# Reading the interface of a dioxygenase minibinder

The surface in question belongs to the beta subunit of an aromatic-ring-hydroxylating dioxygenase from Sphingomonadaceae. It spans a helix bearing charged side chains, a short hydrophobic strand and neighbouring loops. A 92-residue minibinder covers it, mainly with its first and fourth helices.

Target: MNDQMAQRVDRFNALYGFYIDEKLEKWSSLFSEQCEYRITSKQNELTGLPAGFLFFESRDAMDDRVASLLHSNIYPEMALRHINAPCIITEITDGVIHASSNFVVFETRSQSDVFPYAAGRYIDELIENRDSGFEIRKRVCVIDNDIVRTLMAMPL

Starting binder: MKKKKKKKKRRIFNEAYEEEILYLMIIAKKKGKKVSKEEAWKLLDEIIDLAEEVLENGEDPQEVVEYLVKKHGYKKDHVRNLLYQALYILLR

A model of the two together, with the target as the first chain:
Amino acid sequence: MNDQMAQRVDRFNALYGFYIDEKLEKWSSLFSEQCEYRITSKQNELTGLPAGFLFFESRDAMDDRVASLLHSNIYPEMALRHINAPCIITEITDGVIHASSNFVVFETRSQSDVFPYAAGRYIDELIENRDSGFEIRKRVCVIDNDIVRTLMAMPL
Amino acid sequence: MKKKKKKKKRRIFNEAYEEEILYLMIIAKKKGKKVSKEEAWKLLDEIIDLAEEVLENGEDPQEVVEYLVKKHGYKKDHVRNLLYQALYILLR
Repeated sequence: MNDQMAQRVDRFNALYGFYIDEKLEKWSSLFSEQCEYRITSKQNELTGLPAGFLFFESRDAMDDRVASLLHSNIYPEMALRHINAPCIITEITDGVIHASSNFVVFETRSQSDVFPYAAGRYIDELIENRDSGFEIRKRVCVIDNDIVRTLMAMPL
Repeated sequence: MKKKKKKKKRRIFNEAYEEEILYLMIIAKKKGKKVSKEEAWKLLDEIIDLAEEVLENGEDPQEVVEYLVKKHGYKKDHVRNLLYQALYILLR
């Protein structure tokens, strides 16, 4: 029974959402220095092909993406809102917590209504640490969207 | 008409890669280089051509990434992002 661990993971996911929505410059600090972050689709994951929307293997690569977003015209005109469901812990082995949680992200642009940006789930490998409670070693964002006309600019 | 088909494919990639081109220019600036938008699009054209070779000839995507990193000096994650995105677009 991992109820206490799941509650800690849920609080960490709330912090993640707060950082990515409100403090984008802090987003990468929640990851291990060497990590795996990627956004892919459900259909693409089923094929196993090396294709997808966004891939980072390090905190440094994430920081480069954040810098790009902060210099773009899109970021100031756009607000994201992450909503995360309670996680399921699937396994804890060798100090790694395997968890999954559903998410939905809404977007609001200046002078516009709220629209869905993405919905899907995180598939995670987390490592405990003293400062933030966890580091993300791996986060795969599997979105339900099958067709993308433009690549997603914003992280999930 | 191959010209017409190729022009339509490039328009799809242009729409998909708009933000990635800006991203490449910013990364180049961090390295002390000034890369024009035209130069960034030339890299994208090369990546699209190599992605087509991966699909047509069965080239190893990892070897293509390593080649592009060595040739252009961009970080591995950035080149891989572009190549895998190109593969995604071509497969759809």

All structures here are predicted, and every binding verdict is computed from them rather than measured. Each mutant is built on and compared with the incumbent, the best design so far. Mutations always refer to the binder and carry forward only when a mutant takes over.

## Along the binder's first helix

Problem: Glu19 rests against the target's Ile74. Does E19H improve predicted affinity?

Solution: No, it holds about steady, and the incumbent stays. His19 hydrogen-bonds to the target's Ile74 backbone and meets Tyr75, evidently without net benefit.

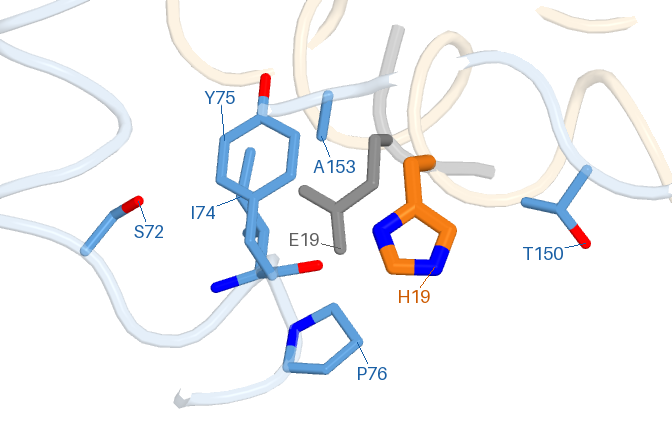
E19H near the target's Ile74 and Tyr75, with the old side chain gray, the new one orange and target residues blue. In every panel, a dashed line is a polar contact in that particular model; some don't hold up in repeat predictions, and the text doesn't count them.

Problem: Ile26 touches the target's Ser68. Does I26F impair modelled binding?

Solution: No, it improves greatly, and this mutant becomes the incumbent. Phe26 spreads across the target's Ala67, Ser68, His71 and Ser72. The broad ring probably covers helix surface that isoleucine cannot reach.

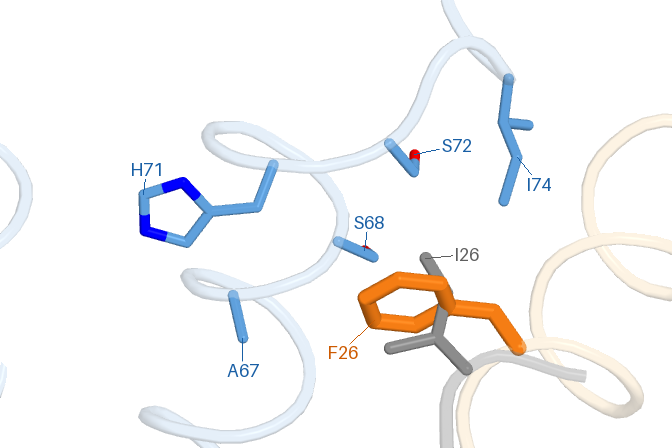
I26F beside the target's Ala67, Ser68, His71 and Ser72.

Problem: Glu20 forms a salt bridge with the target's Arg65. Is E20M predicted to be a help, a hindrance or neither?

Solution: A large hindrance. Met20 settles against the target's Leu151, but this hydrophobic contact apparently cannot replace the charge pair.

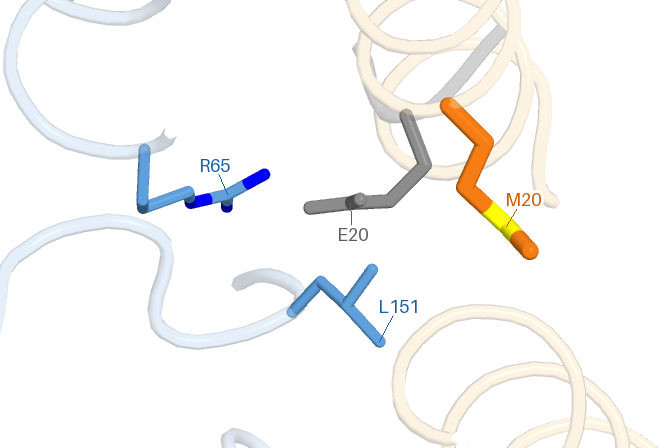
E20M with the target's Arg65 and Leu151.

Problem: Ile27 leans on the target's Asp64. After I27A, does predicted binding go down?

Solution: Yes, sharply. Ala27 makes no lasting contact with the target, suggesting that a methyl group is too short to fill this space.

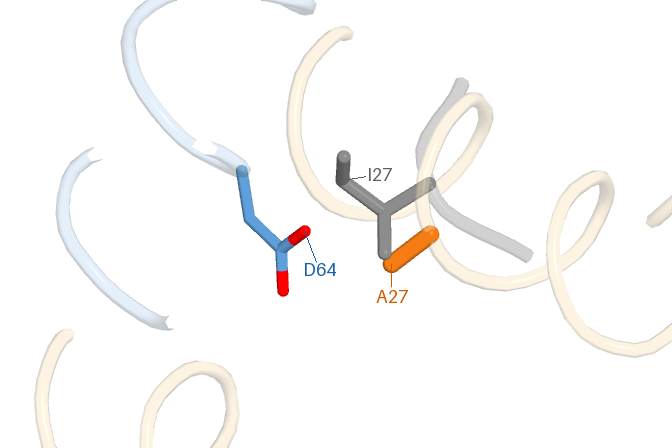
I27A opposite the target's Asp64.

Problem: Tyr17 lies against the target's Leu151, while Glu18 has no stable partner there. Is the binder with Y17D and E18F predicted to be weaker or stronger?

Solution: Much weaker, with no reliable bound arrangement. A carboxylate beside leucine may be unfavorable, but the two mutations' effects cannot be separated.

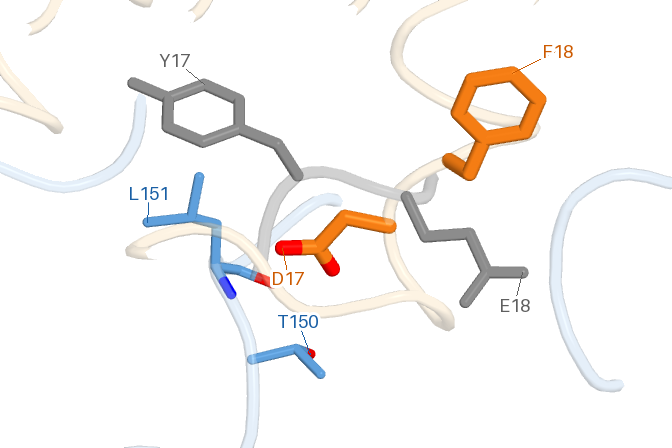
Y17D and E18F, overlaid on the earlier design's pose, near the target's Thr150 and Leu151.

## The target's helix and flanking loops

Problem: Tyr23 covers the target's Asp64, Arg65 and Ser68, and His78 hydrogen-bonds to that same Asp64. Do Y23W and H78Y together improve computed affinity?

Solution: No, it drops. Tyr78 keeps the hydrogen bond, whereas Trp23 retains only the target's Arg65. The larger indole may fit poorly, though either mutation could be responsible.

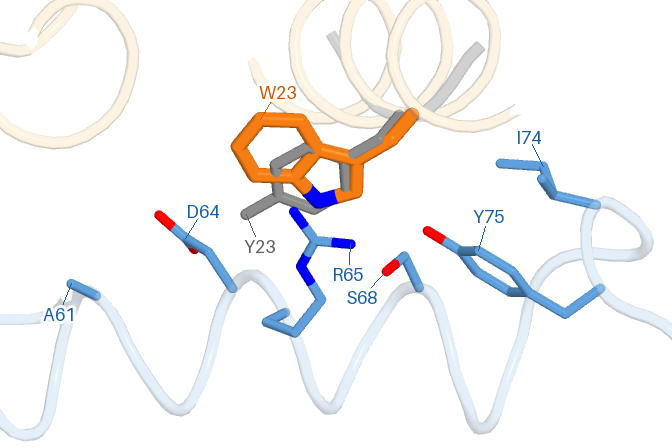
Y23W with the target's Asp64, Arg65 and Ser68.

Problem: Glu20 pairs with the target's Arg65, and Phe26 spans target residues from Ala67 to Ser72. Do E20P and F26L impair predicted binding?

Solution: Yes, and the binder shifts. Pro20 trades the salt bridge for the target's Leu151, while Leu26 no longer reaches the target's His71 or Ser72. Both losses plausibly matter, as may proline's tendency to disrupt helices.

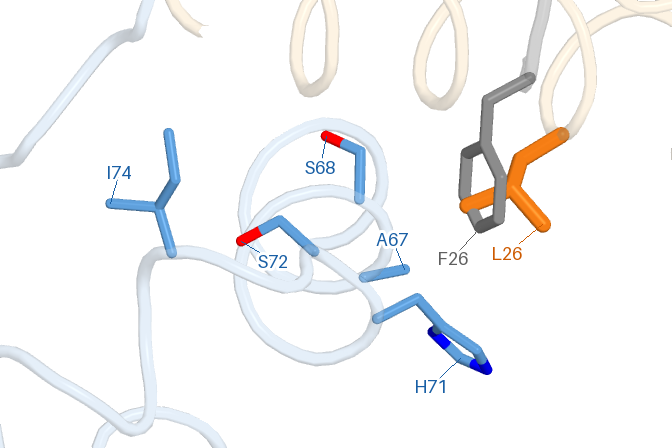
F26L beside the target's Ala67, Ser68, His71 and Ser72.

Problem: Ala16 grazes the target's Thr150 and Leu151, and Leu91 brushes its Thr47, Leu49 and Ala51. What is your verdict on A16D with L91E: an expected help, hindrance or neither?

Solution: A severe hindrance, leaving the binder's placement uncertain. Both mutations put negative charge near largely nonpolar surface, where shedding water is probably costly, but neither is tested alone.

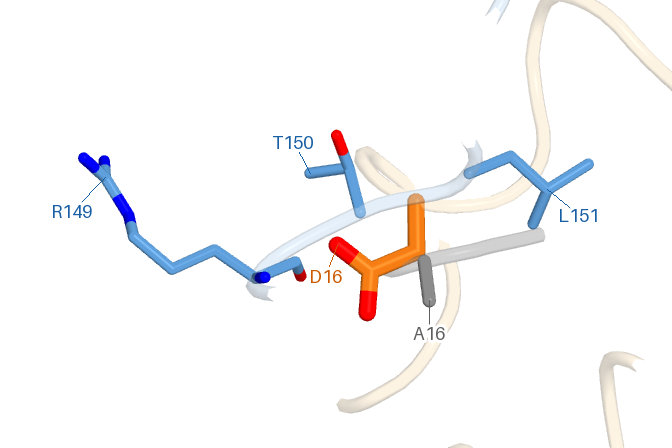
A16D near the target's Arg149, Thr150 and Leu151.

Problem: Pro61, in the binder's third helix, sits against the target's Pro50. Does modelled binding fall after P61K?

Solution: Yes, steeply. Lys61 still touches that proline, yet the binder's first helix loses contacts with the target's Ser72, Ile74 and Tyr75. Proline's rigidity may help position the binder; the local contact does not explain the drop.

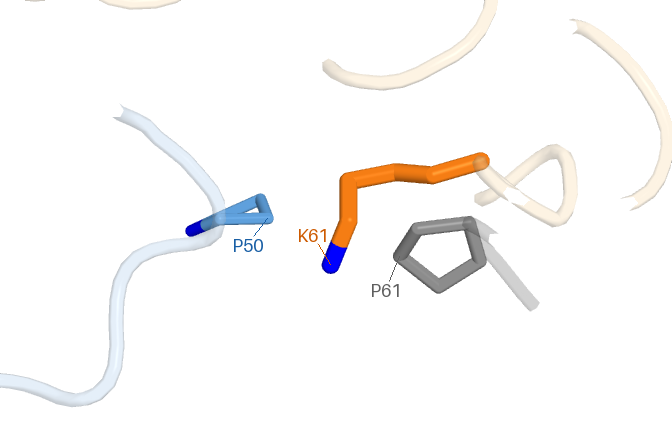
P61K next to the target's Pro50.

## Around the target's Asp64 and Arg65

Problem: Glu20 bridges to the target's Arg65. Weaker or stronger in prediction: the binder with E20N?

Solution: Far weaker. Asn20 still hydrogen-bonds to the arginine, so a shorter, neutral partner seems insufficient.

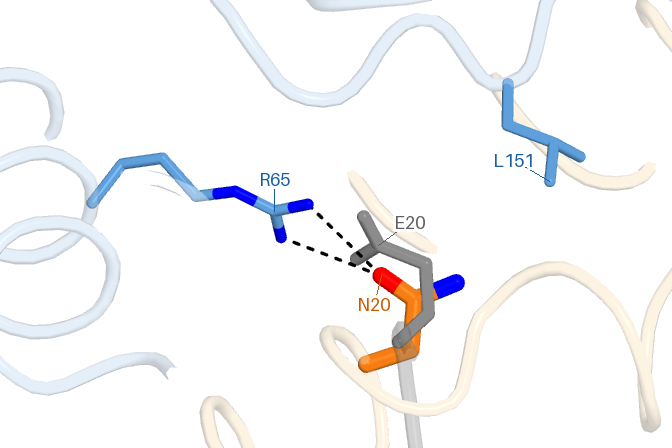
E20N with the target's Arg65 and Leu151.

Problem: Lys30 makes a salt bridge with the target's Asp64. Does K30R raise predicted affinity?

Solution: Yes, and it becomes the incumbent. Arg30 gives up the bridge to lie against the target's Ala67, and the binder's Leu91 gains contact with the target's Thr47. The added packing may help, though the contacts offer no firm explanation.

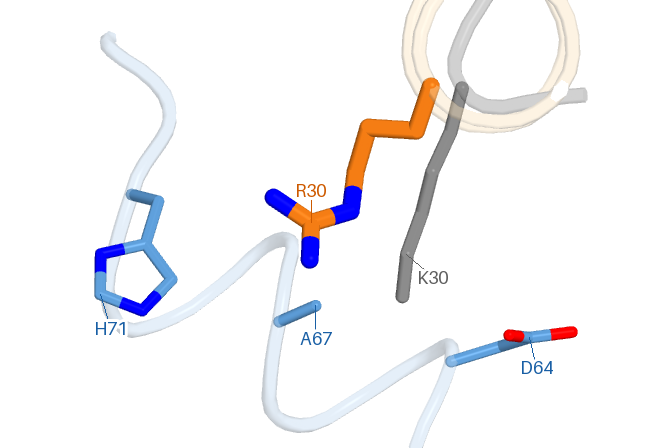
K30R near the target's Asp64, Ala67 and His71.

Problem: Glu20 remains paired with the target's Arg65. Does E20Y harm computed binding?

Solution: Yes, heavily. Tyr20 contacts the target's Leu151 instead. Every replacement tried here removes the negative charge, the likeliest common cause of their losses.

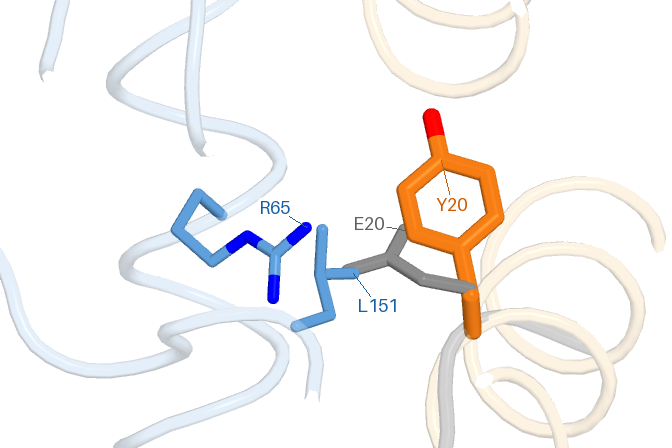
E20Y with the target's Arg65 and Leu151.

Problem: Ala16 skims the target's Arg149 and Leu151, and Tyr23 covers its Asp64, Arg65 and Ser68. Should A16F with Y23F be expected to help, hinder or do neither?

Solution: They help, giving a new incumbent. Phe16 packs against the target's Thr150 and Leu151, and Phe23 keeps tyrosine's partners without the hydroxyl. The binder's Tyr17 leaves the target's Leu151, and its Arg30 leaves the target's Ala67. Burying more nonpolar surface is a plausible reason, but credit belongs to the pair.

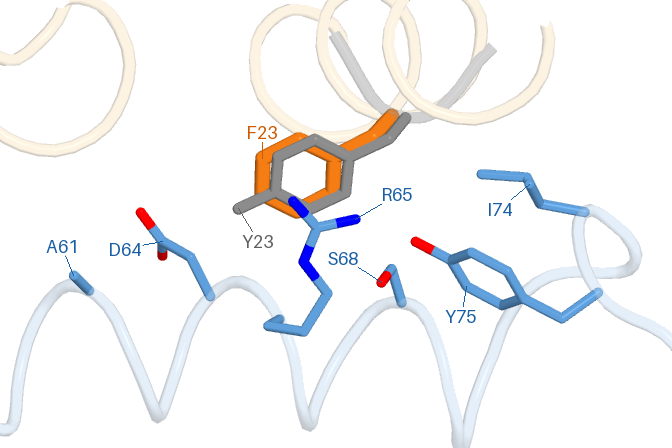
Y23F with the target's Asp64, Arg65 and Ser68.

## Around the binder's fourth helix

Problem: Arg80 touches the target's Phe55 and forms a salt bridge with its Glu57. Tyr84 rests on the target's Pro50 and Phe55, with a backbone hydrogen bond to Gly52. Does predicted binding decline after R80F and Y84K?

Solution: Yes, dramatically. Phe80 has no persistent target contact, while Lys84 keeps tyrosine's partners. The lost bridge is a likely cause, although lysine may also suit this nonpolar patch less well than a ring.

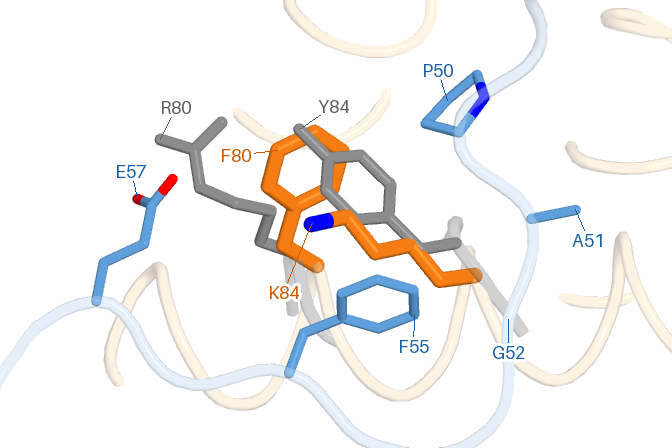
R80F and Y84K with the target's Pro50, Gly52, Phe55 and Glu57.

Problem: The binder's Leu55 only grazes the target's Leu49. Tyr88 lies over the target's Ala51, Gly52, Phe53 and Val148, hydrogen-bonding to the Val148 backbone. Is modelled binding weaker or stronger with L55I and Y88D?

Solution: Neither, so the incumbent stands. Ile55 remains peripheral. Asp88 loses the target's Val148 but keeps the other partners and hydrogen-bonds to its Asn44, perhaps compensating.

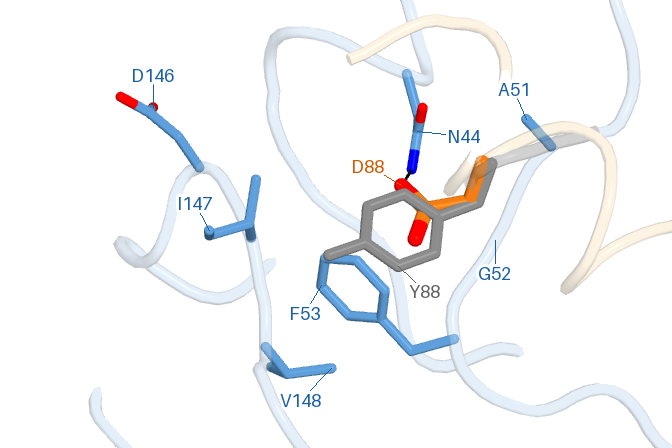
Y88D among the target's Asn44, Ala51, Gly52, Phe53 and Val148.

Problem: Lys75, in a binder loop, forms salt bridges with the target's Asp60 and Asp64, and Tyr88 reaches from the target's Ala51 to its Val148. Do K75H and Y88R improve predicted affinity?

Solution: No, it falls. His75 loses the bridges and scarcely meets the target. Arg88 leaves the target's Val148 and hydrogen-bonds to its Gly52 backbone. Since the previous mutant tolerates losing Tyr88, the missing lysine is the stronger suspect, though arginine may contribute.

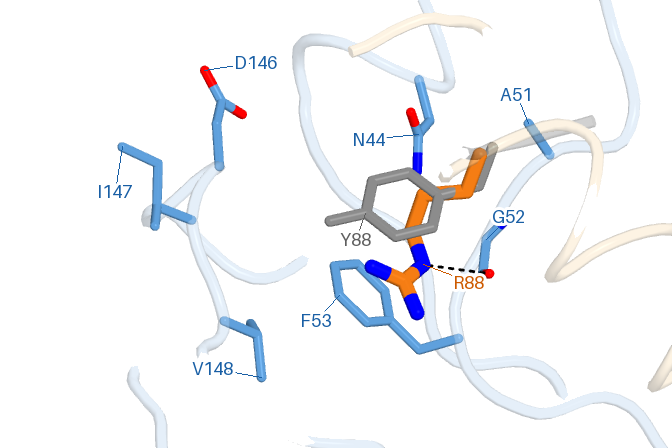
Y88R among the target's Ala51, Gly52, Phe53 and Val148.

## What the target wants

The best design carries A16F, Y23F, I26F and K30R. It has a confidently modelled interface and is predicted to bind far better than the starting binder.

Final binder: MKKKKKKKKRRIFNEFYEEEILFLMFIAKRKGKKVSKEEAWKLLDEIIDLAEEVLENGEDPQEVVEYLVKKHGYKKDHVRNLLYQALYILLR

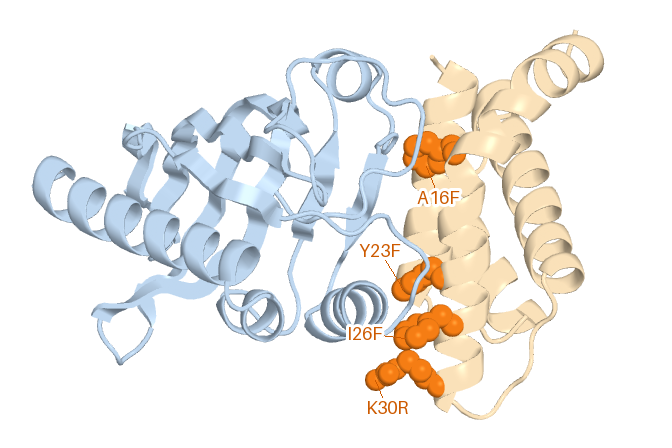
The final complex, with the target pale blue, the binder pale orange and side chains that differ from the start as orange spheres.

The predictions favor broad hydrophobic coverage from the binder's first helix: phenylalanine at 26 against the target's helix, isoleucine rather than alanine at 27 and, as a pair, phenylalanines at 16 and 23. They also prefer arginine to lysine at 30 and proline to lysine at 61.

Charge pairs appear to complete the interface. The clearest is the binder's Glu20 with the target's Arg65. Double mutants also support keeping the binder's Lys75 opposite the target's Asp60 and Asp64, and its Arg80 opposite the target's Glu57. The binder's Asn81 and Gln85 hydrogen-bond to the backbone of the target's strand but remain untested, while positions 19 and 88 accept some change.

The predictions discourage removing the charge at binder position 20 or trimming the packing side chains at 26 and 27. Less certainly, since the evidence comes from paired mutations, they argue against tryptophan at 23, lysine at 84 and acids at 16, 17 or 91, which face largely nonpolar patches of the target.